The target is a DUF952 domain-containing protein from Haloarchaeobius, or possibly one domain of it.

Target sequence: MGLILHIVPESDWDDDADEYRPPSLDEEGFIHCSKPEQVEDVANHPANDFPDDSLLVCIDESKVDADIEYEDGFPHIYGPLNTDAVASVVEFPITDEGEFGLPISVAMVEADVIKNSGT

Starting minibinder, 93 residues: QKKKKKKKKKKKYEQPPLTKEEQFYRNMRLFFYYQEAFMEQLEEFIEAFRESEGDPEKIEEKMEELMEKLMNILEVMILRFERFLEIFKFLNQ

The two are predicted to dock like this:
Amino acid sequence: MGLILHIVPESDWDDDADEYRPPSLDEEGFIHCSKPEQVEDVANHPANDFPDDSLLVCIDESKVDADIEYEDGFPHIYGPLNTDAVASVVEFPITDEGEFGLPISVAMVEADVIKNSGT
Amino acid sequence: QKKKKKKKKKKKYEQPPLTKEEQFYRNMRLFFYYQEAFMEQLEEFIEAFRESEGDPEKIEEKMEELMEKLMNILEVMILRFERFLEIFKFLNQ
Repeated sequence: MGLILHIVPESDWDDDADEYRPPSLDEEGFIHCSKPEQVEDVANHPANDFPDDSLLVCIDESKVDADIEYEDGFPHIYGPLNTDAVASVVEFPITDEGEFGLPISVAMVEADVIKNSGT
Repeated sequence: QKKKKKKKKKKKYEQPPLTKEEQFYRNMRLFFYYQEAFMEQLEEFIEAFRESEGDPEKIEEKMEELMEKLMNILEVMILRFERFLEIFKFLNQ
């Protein structure tokens, strides 16, 4: 178990909430997540239109209360996200070329999640 | 030409699945990405050391901070290397 990531517009994230319930939970039954090796492809995919102020919600998979199922290698959370599973929330920066690029701070977050998950 | 029809693709938060070969490449890229993060942390230490002007208290603080960051990044690099090997084994089955 380790780090999984969720892309969310800044306006849709509430730092004070105890749980997070994006529209996909009602519409599809789960929250879309990505592994670090997947998230840039998702963010930059032409079918997706994430705003420039999007955030990366960095989640410790081992602390998520809801069930997690992997589909085509993508982690899906089948229930609301308990926000105490969130290790960090960081900006998802846009490169000089106009594409989302995984920020280096995620390397540090991943390392912390691995240590804290009780390996 | 007909790229003006972007609105019809806003339906899903989905990514077409990557082939195992593409996943292999992405994991290799992440390994080198975290290696670069390691080098950047080391460069930050070198700059902080230079700015400390030999003050032993400042140097000791930066050494502790750097060691923790470097060890954490190294653990992630090892994880990425292990993931890379797992995909390689899968591709050879």

The site includes a histidine-rich patch around target His32, an acidic stretch from Glu37 to Asp41, and a largely nonpolar surface from Leu102 to Ile114. The binder meets them with a loop and two helices. All structures and binding outcomes here are computed, not measured.

## Design 1

Is the Lys9Arg/Asn27His/Tyr34Lys variant worse at binding than the starting design?

Result: Yes, it is predicted to be worse. Originally, Asn27 lies against target Glu37, while Tyr34 touches target Ala107 and hydrogen-bonds to Glu110; Lys9 has no stable partner. The variant cannot be placed reliably, so its contacts offer no explanation.

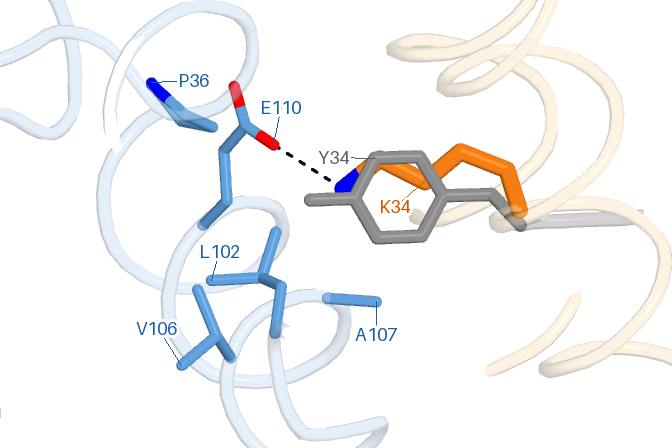
Tyr34Lys near target Ala107 and Glu110, with the old side chain gray, the new one orange and target residues blue. In every panel, a dashed line is a polar contact in that particular model; the description keeps to bonds found in a majority of the models.

## Design 2

Would Tyr13Met/Lys69Glu/Leu79Met make binding worse or better?

Result: Neither, by prediction, so the starting design stays. In the loop, Met13 keeps target His32 and Phe50 but loses tyrosine's other contacts, including hydrogen bonds. On helix 2, Glu69 settles against target Met108, while Met79 loosens from target Ile114. Gains and losses may offset each other.

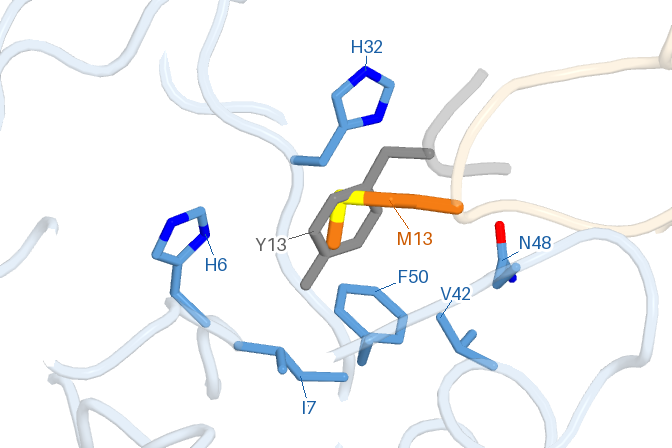
Tyr13Met among target His6, Ile7, His32 and Phe50.

## Design 3

Imagine the starting design with only Lys12Gln/Val76Met. How would its affinity compare?

Result: Predicted affinity is far higher, and both edits carry forward. Lys12 only grazes target Asn48, whereas Gln12 rests against target His32, Val42 and Phe50. Met76 keeps target Glu110 but leaves Ala111. The binder shifts, adding hydrogen bonds that include one from Tyr33 to the target's Ala107 backbone. This repositioning may explain the gain, though neither edit is tested alone.

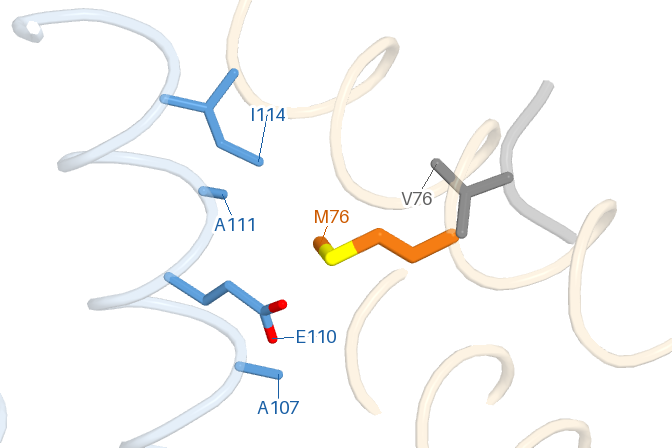
Val76Met near target Glu110 and Ala111, with the old binder laid onto the new pose.

## Design 4

What does Tyr33Val/Asn72Pro do to the best design so far?

Result: It greatly impairs predicted binding. Tyr33 on helix 1 covers target Leu102, Pro103, Ile104 and Ala107 and hydrogen-bonds to the backbone there; the short valine hardly reaches. Pro72 loses asparagine's hydrogen bond to the target's Ala111 backbone and may distort helix 2. The pose also shifts.

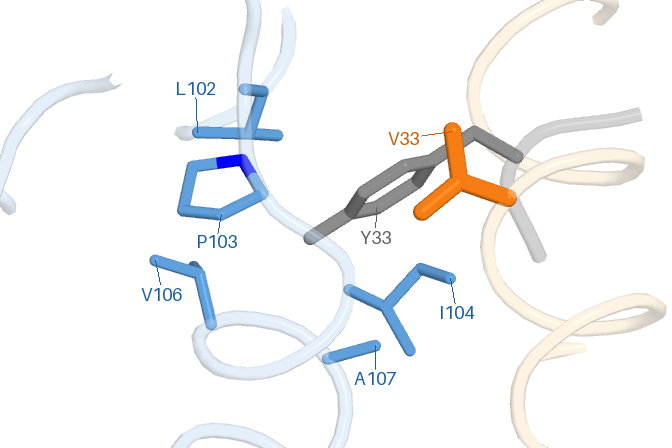
Tyr33Val beside target Leu102, Pro103, Ile104 and Ala107.

## Design 5

Is Lys7Ala/Glu68Gln predicted to improve on the best design so far?

Result: No, it is roughly equal and is not kept. Binder position 7 has no lasting contact either way, and Gln68 merely brushes target Lys115, so the interface changes little.

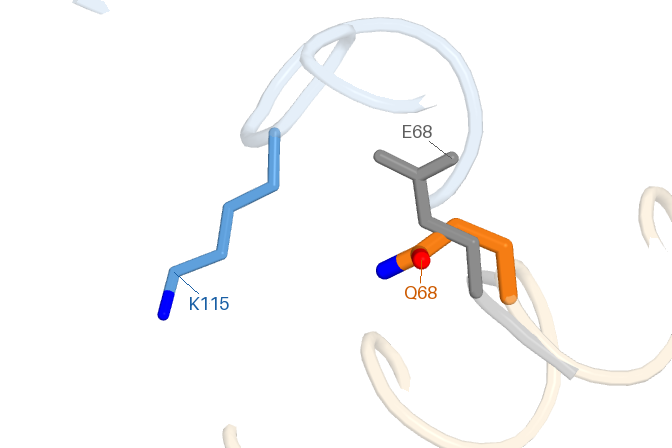
Glu68Gln near target Lys115.

## Design 6

True or false: would Glu14Tyr/Met28Ile/Ile87Leu boost affinity over the best design so far?

Result: True, predicted affinity goes up, and all three edits carry forward. Glu14 hydrogen-bonds to target His32 and His76; Tyr14 instead lies against target His45 and Ala47, its backbone bonding to Asn48. Binder Gln15 now bonds to target His32 and Ser34. Positions 28 and 87 stay off the interface, so the rearranged loop is a plausible but unproven cause.

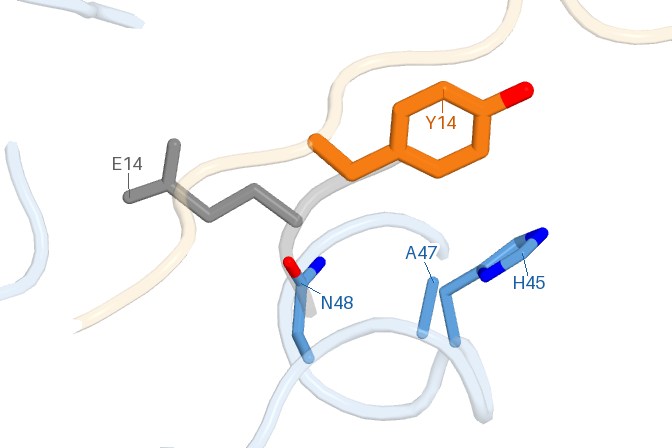
Glu14Tyr beside target His45, Ala47 and Asn48, with the old binder laid onto the new pose.

## Design 7

Is Arg29Ser/Gln41Arg worse at binding than the best design so far?

Result: Yes, it is predicted to be worse. On helix 1, Ser29 loses arginine's salt bridge to target Glu40, while position 41 still touches target Met108. Losing a charge pair at the acidic stretch may account for the drop.

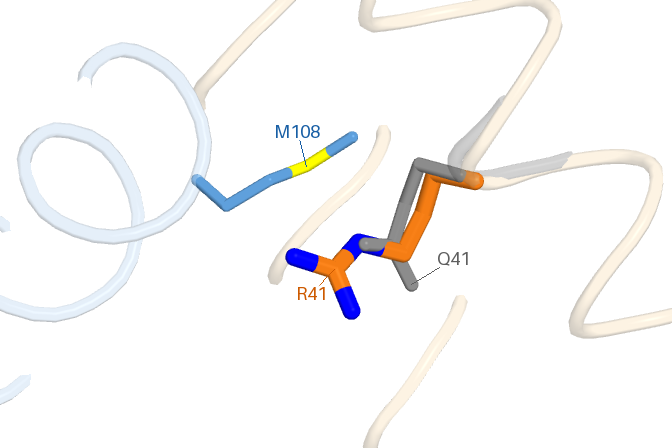
Gln41Arg beside target Met108.

## Design 8

Would Tyr13Gly/Gln41Ala/Lys89Asn make the best design so far worse or better?

Result: Worse, by prediction. Gly13 gives up the ring's packing and the hydrogen bond to the target's Ile7 backbone, and neighboring Gln15 loses target His32. Binder Gln12 picks up the Ile7 bond, but glycine may leave the loop too flexible. Ala41 retains target Met108, and position 89 remains out of contact.

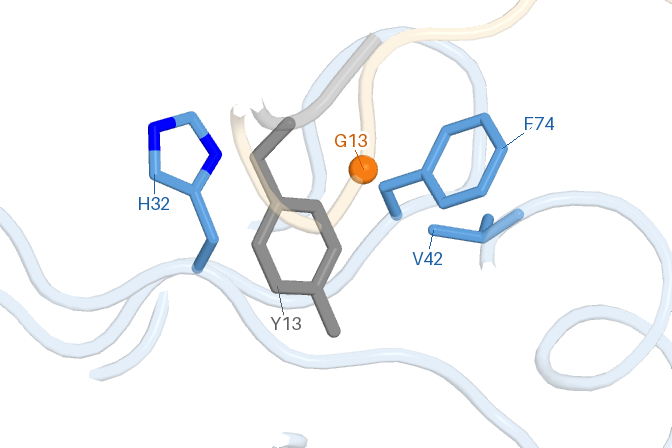
Tyr13Gly near target His32, Val42 and Phe74, with the old binder laid onto the new pose.

## Design 9

Imagine adding only Gln12Tyr/Arg83Phe to the best design so far. How would affinity compare?

Result: Predicted affinity is lower. By now Gln12 only skims the target around Asn48 and Phe50, as does Tyr12, and neither residue at binder position 83 engages. Gln15 loses its hydrogen bond to target Ser34, but the edited residues' contacts explain little.

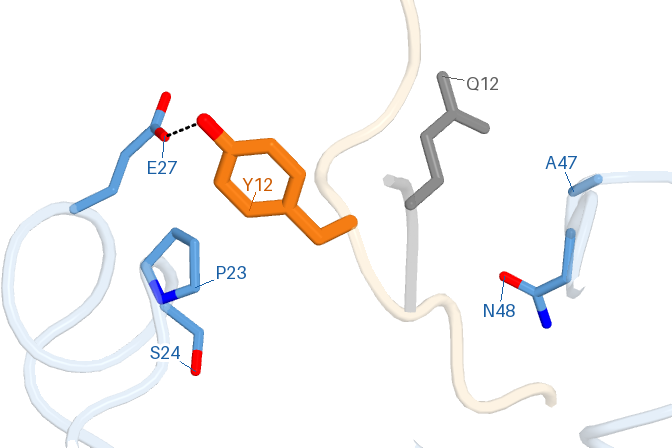
Gln12Tyr near target Ala47 and Asn48.

## Design 10

What does Tyr13Gly/Gln15Val/Tyr33Val do to the best design so far?

Result: It severely impairs modelled binding. Val15 still touches target Val42 and Phe74 but cannot reproduce glutamine's hydrogen bonds to His32, Ser34, His76 and the Cys33 backbone. Both tyrosine replacements also shed packing and hydrogen bonds, and the binder moves. Loop and helix probably weaken together.

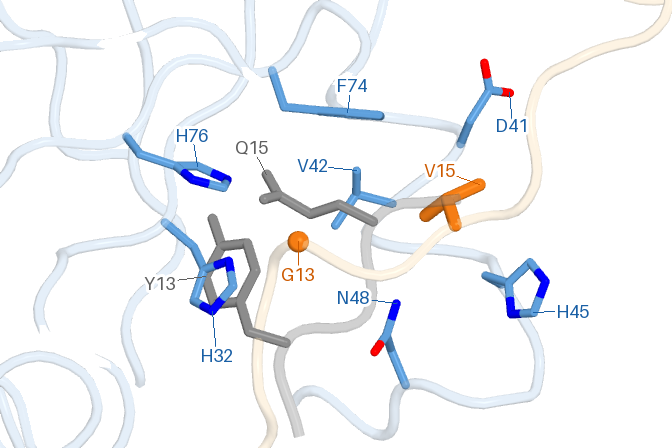
Gln15Val and Tyr13Gly near target His32, Val42, Phe74 and His76.

## Design 11

Is Arg29Ile/Tyr34Phe/Met76Val predicted to improve on the best design so far?

Result: No, it is a step backward. Ile29 forfeits the salt bridge to target Glu40. Phe34 retains its packing but lacks the hydroxyl that bonds to target Glu110. Val76 touches the same residues as methionine, which points tentatively to the polar losses.

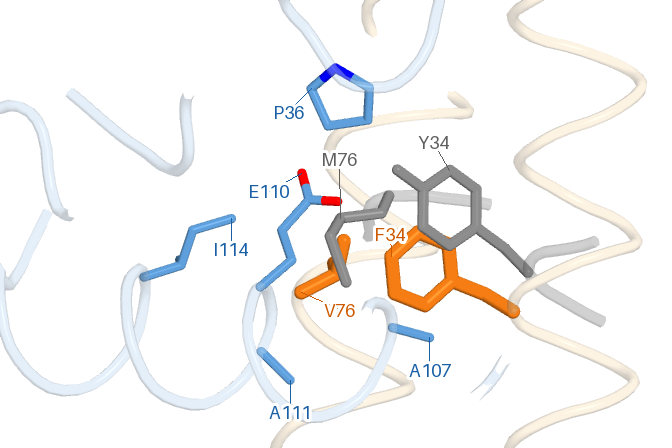
Met76Val and Tyr34Phe beside target Ala107, Glu110, Ala111 and Ile114.

## Design 12

True or false: would Gln15Trp/Tyr33Leu boost affinity over the best design so far?

Result: False; predicted affinity falls sharply. Of glutamine's hydrogen bonds, Trp15 keeps only that to target His32, and its bulk may be why Tyr13 loses target His6 and Ile7. Leu33 preserves much of the nonpolar contact but has no hydroxyl for the target backbone.

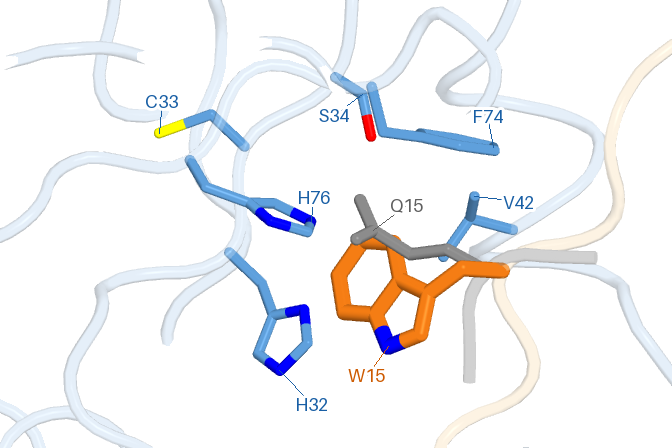
Gln15Trp among target His32, Ser34, Phe74 and His76.

## Design 13

Is Tyr13Phe/Gln41Trp worse at binding than the best design so far?

Result: Yes, it is predicted to be worse. Phe13 keeps target His6, His32 and Phe50 but loses Ile7, Val42 and tyrosine's hydrogen bonds. Trp41 makes only glancing contact with target Met108, where glutamine sits closely. Either edit could contribute.

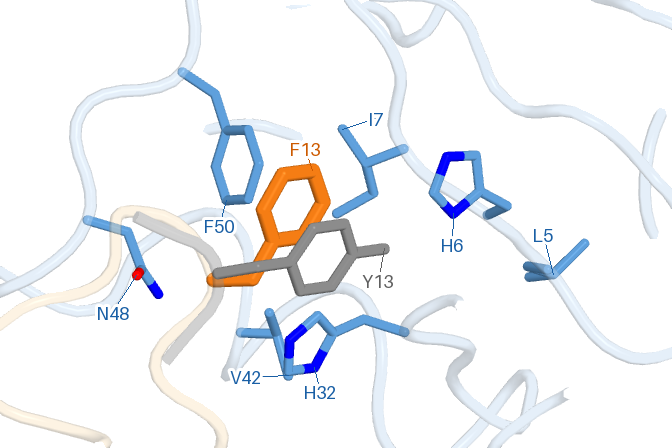
Tyr13Phe among target His6, Ile7, His32 and Phe50.

## Design 14

Would Glu36Ile/Ala37Phe make the best design so far worse or better?

Result: Far worse, by prediction. On helix 1, Ile36 loses target Ile104, while Phe37 reaches beyond it to target Ala107 and Met108. Tyr33 loses its bond to target Ala107, and Arg26 its salt bridge to target Glu40. The larger ring may wedge the helix out of place.

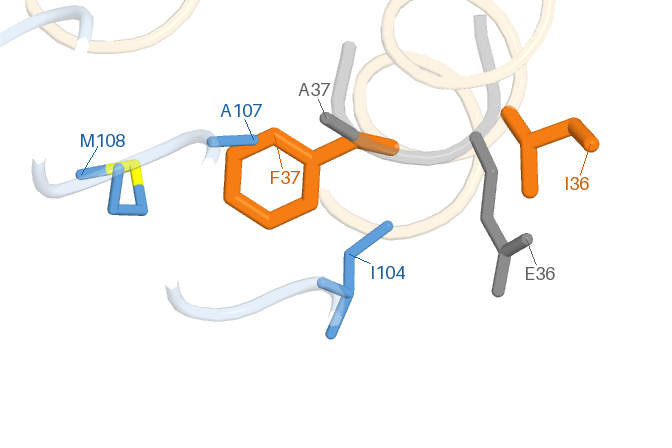
Ala37Phe and Glu36Ile near target Ile104, Ala107 and Met108.

## Design 15

Imagine the best design so far with Tyr33Val/Glu36Asn/Glu40Asp. How would its affinity compare?

Result: Predicted affinity is much lower. All three original side chains rest on target Ile104, and their shorter replacements scarcely reach it. Val33 also loses the hydrogen bonds to the target backbone, suggesting that helix 1 needs both reach and a polar tip here.

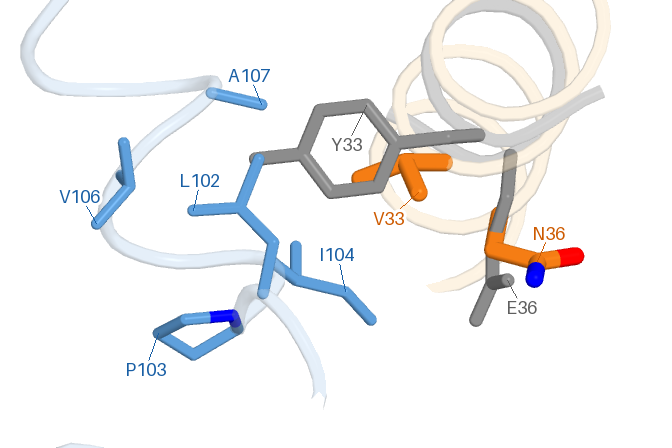
Tyr33Val and Glu36Asn near target Pro103, Ile104 and Ala107.

## Design 16

What does Tyr34Ala/Gln41Met/Lys69Asn do to the best design so far?

Result: It greatly impairs predicted binding. Ala34 loses target Ala107 and Glu110. Asn69 loses lysine's packing against target Met108 and Ala111 and its salt bridge to Asp112. Met41 retains target Met108, so the other two edits are the likelier causes.

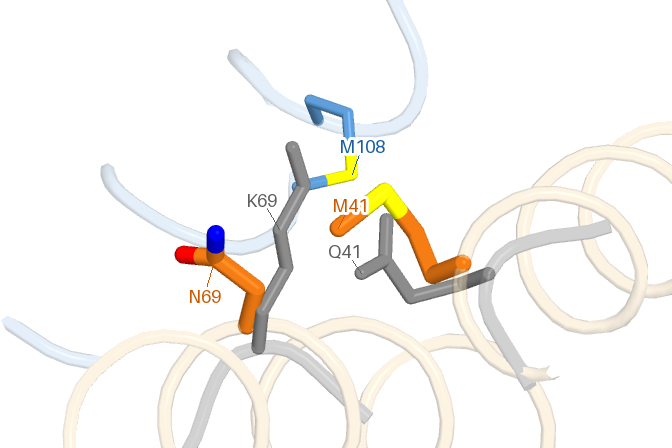
Lys69Asn and Gln41Met near target Met108, with the old binder laid onto the new pose.

## What the predictions favor

Design 6 is the best overall, predicted to bind far better than the start, with a confidently modelled interface. It carries Lys12Gln/Glu14Tyr/Met28Ile/Val76Met/Ile87Leu.

Final sequence: QKKKKKKKKKKQYYQPPLTKEEQFYRNIRLFFYYQEAFMEQLEEFIEAFRESEGDPEKIEEKMEELMEKLMNILEMMILRFERFLELFKFLNQ

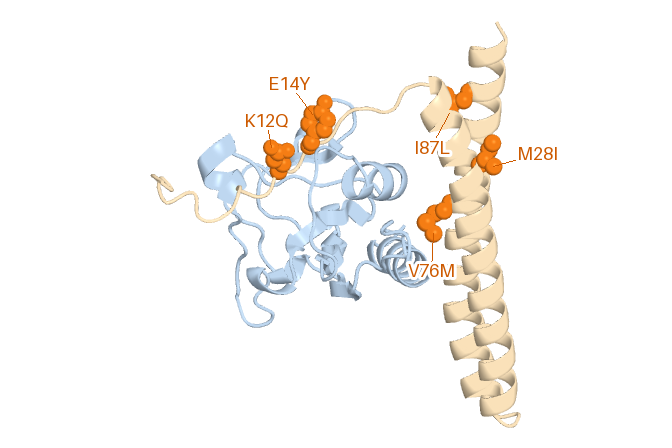
The final complex, with the target pale blue, the binder pale orange and side chains that differ from the start as orange spheres.

Because edits always come in groups, individual preferences are inferences. In the binder's loop, the predictions favor side chains that combine packing with hydrogen bonding: Tyr13 and Gln15 around target His32, with Tyr14 against target His45. Met13 is tolerated in a variant of the starting design, so that tyrosine is not always essential.

On helix 1, the strongest pattern favors Tyr33, whose ring covers nonpolar surface while it bonds to the target backbone. Tyr34 suits target Glu110, Arg26 and Arg29 complement the acidic stretch, and small Ala37 fits against target Ile104. On helix 2, the favored design lays Met76 along target Glu110, Ala111 and Ile114 and pairs Lys69 with target Asp112, although Glu69 is tolerated earlier.

The predictions disfavor shrinking the tyrosines at 33 and 34 or removing their hydroxyls, placing glycine or phenylalanine at 13, replacing the amide at 15, removing the charge at 29, and crowding position 37.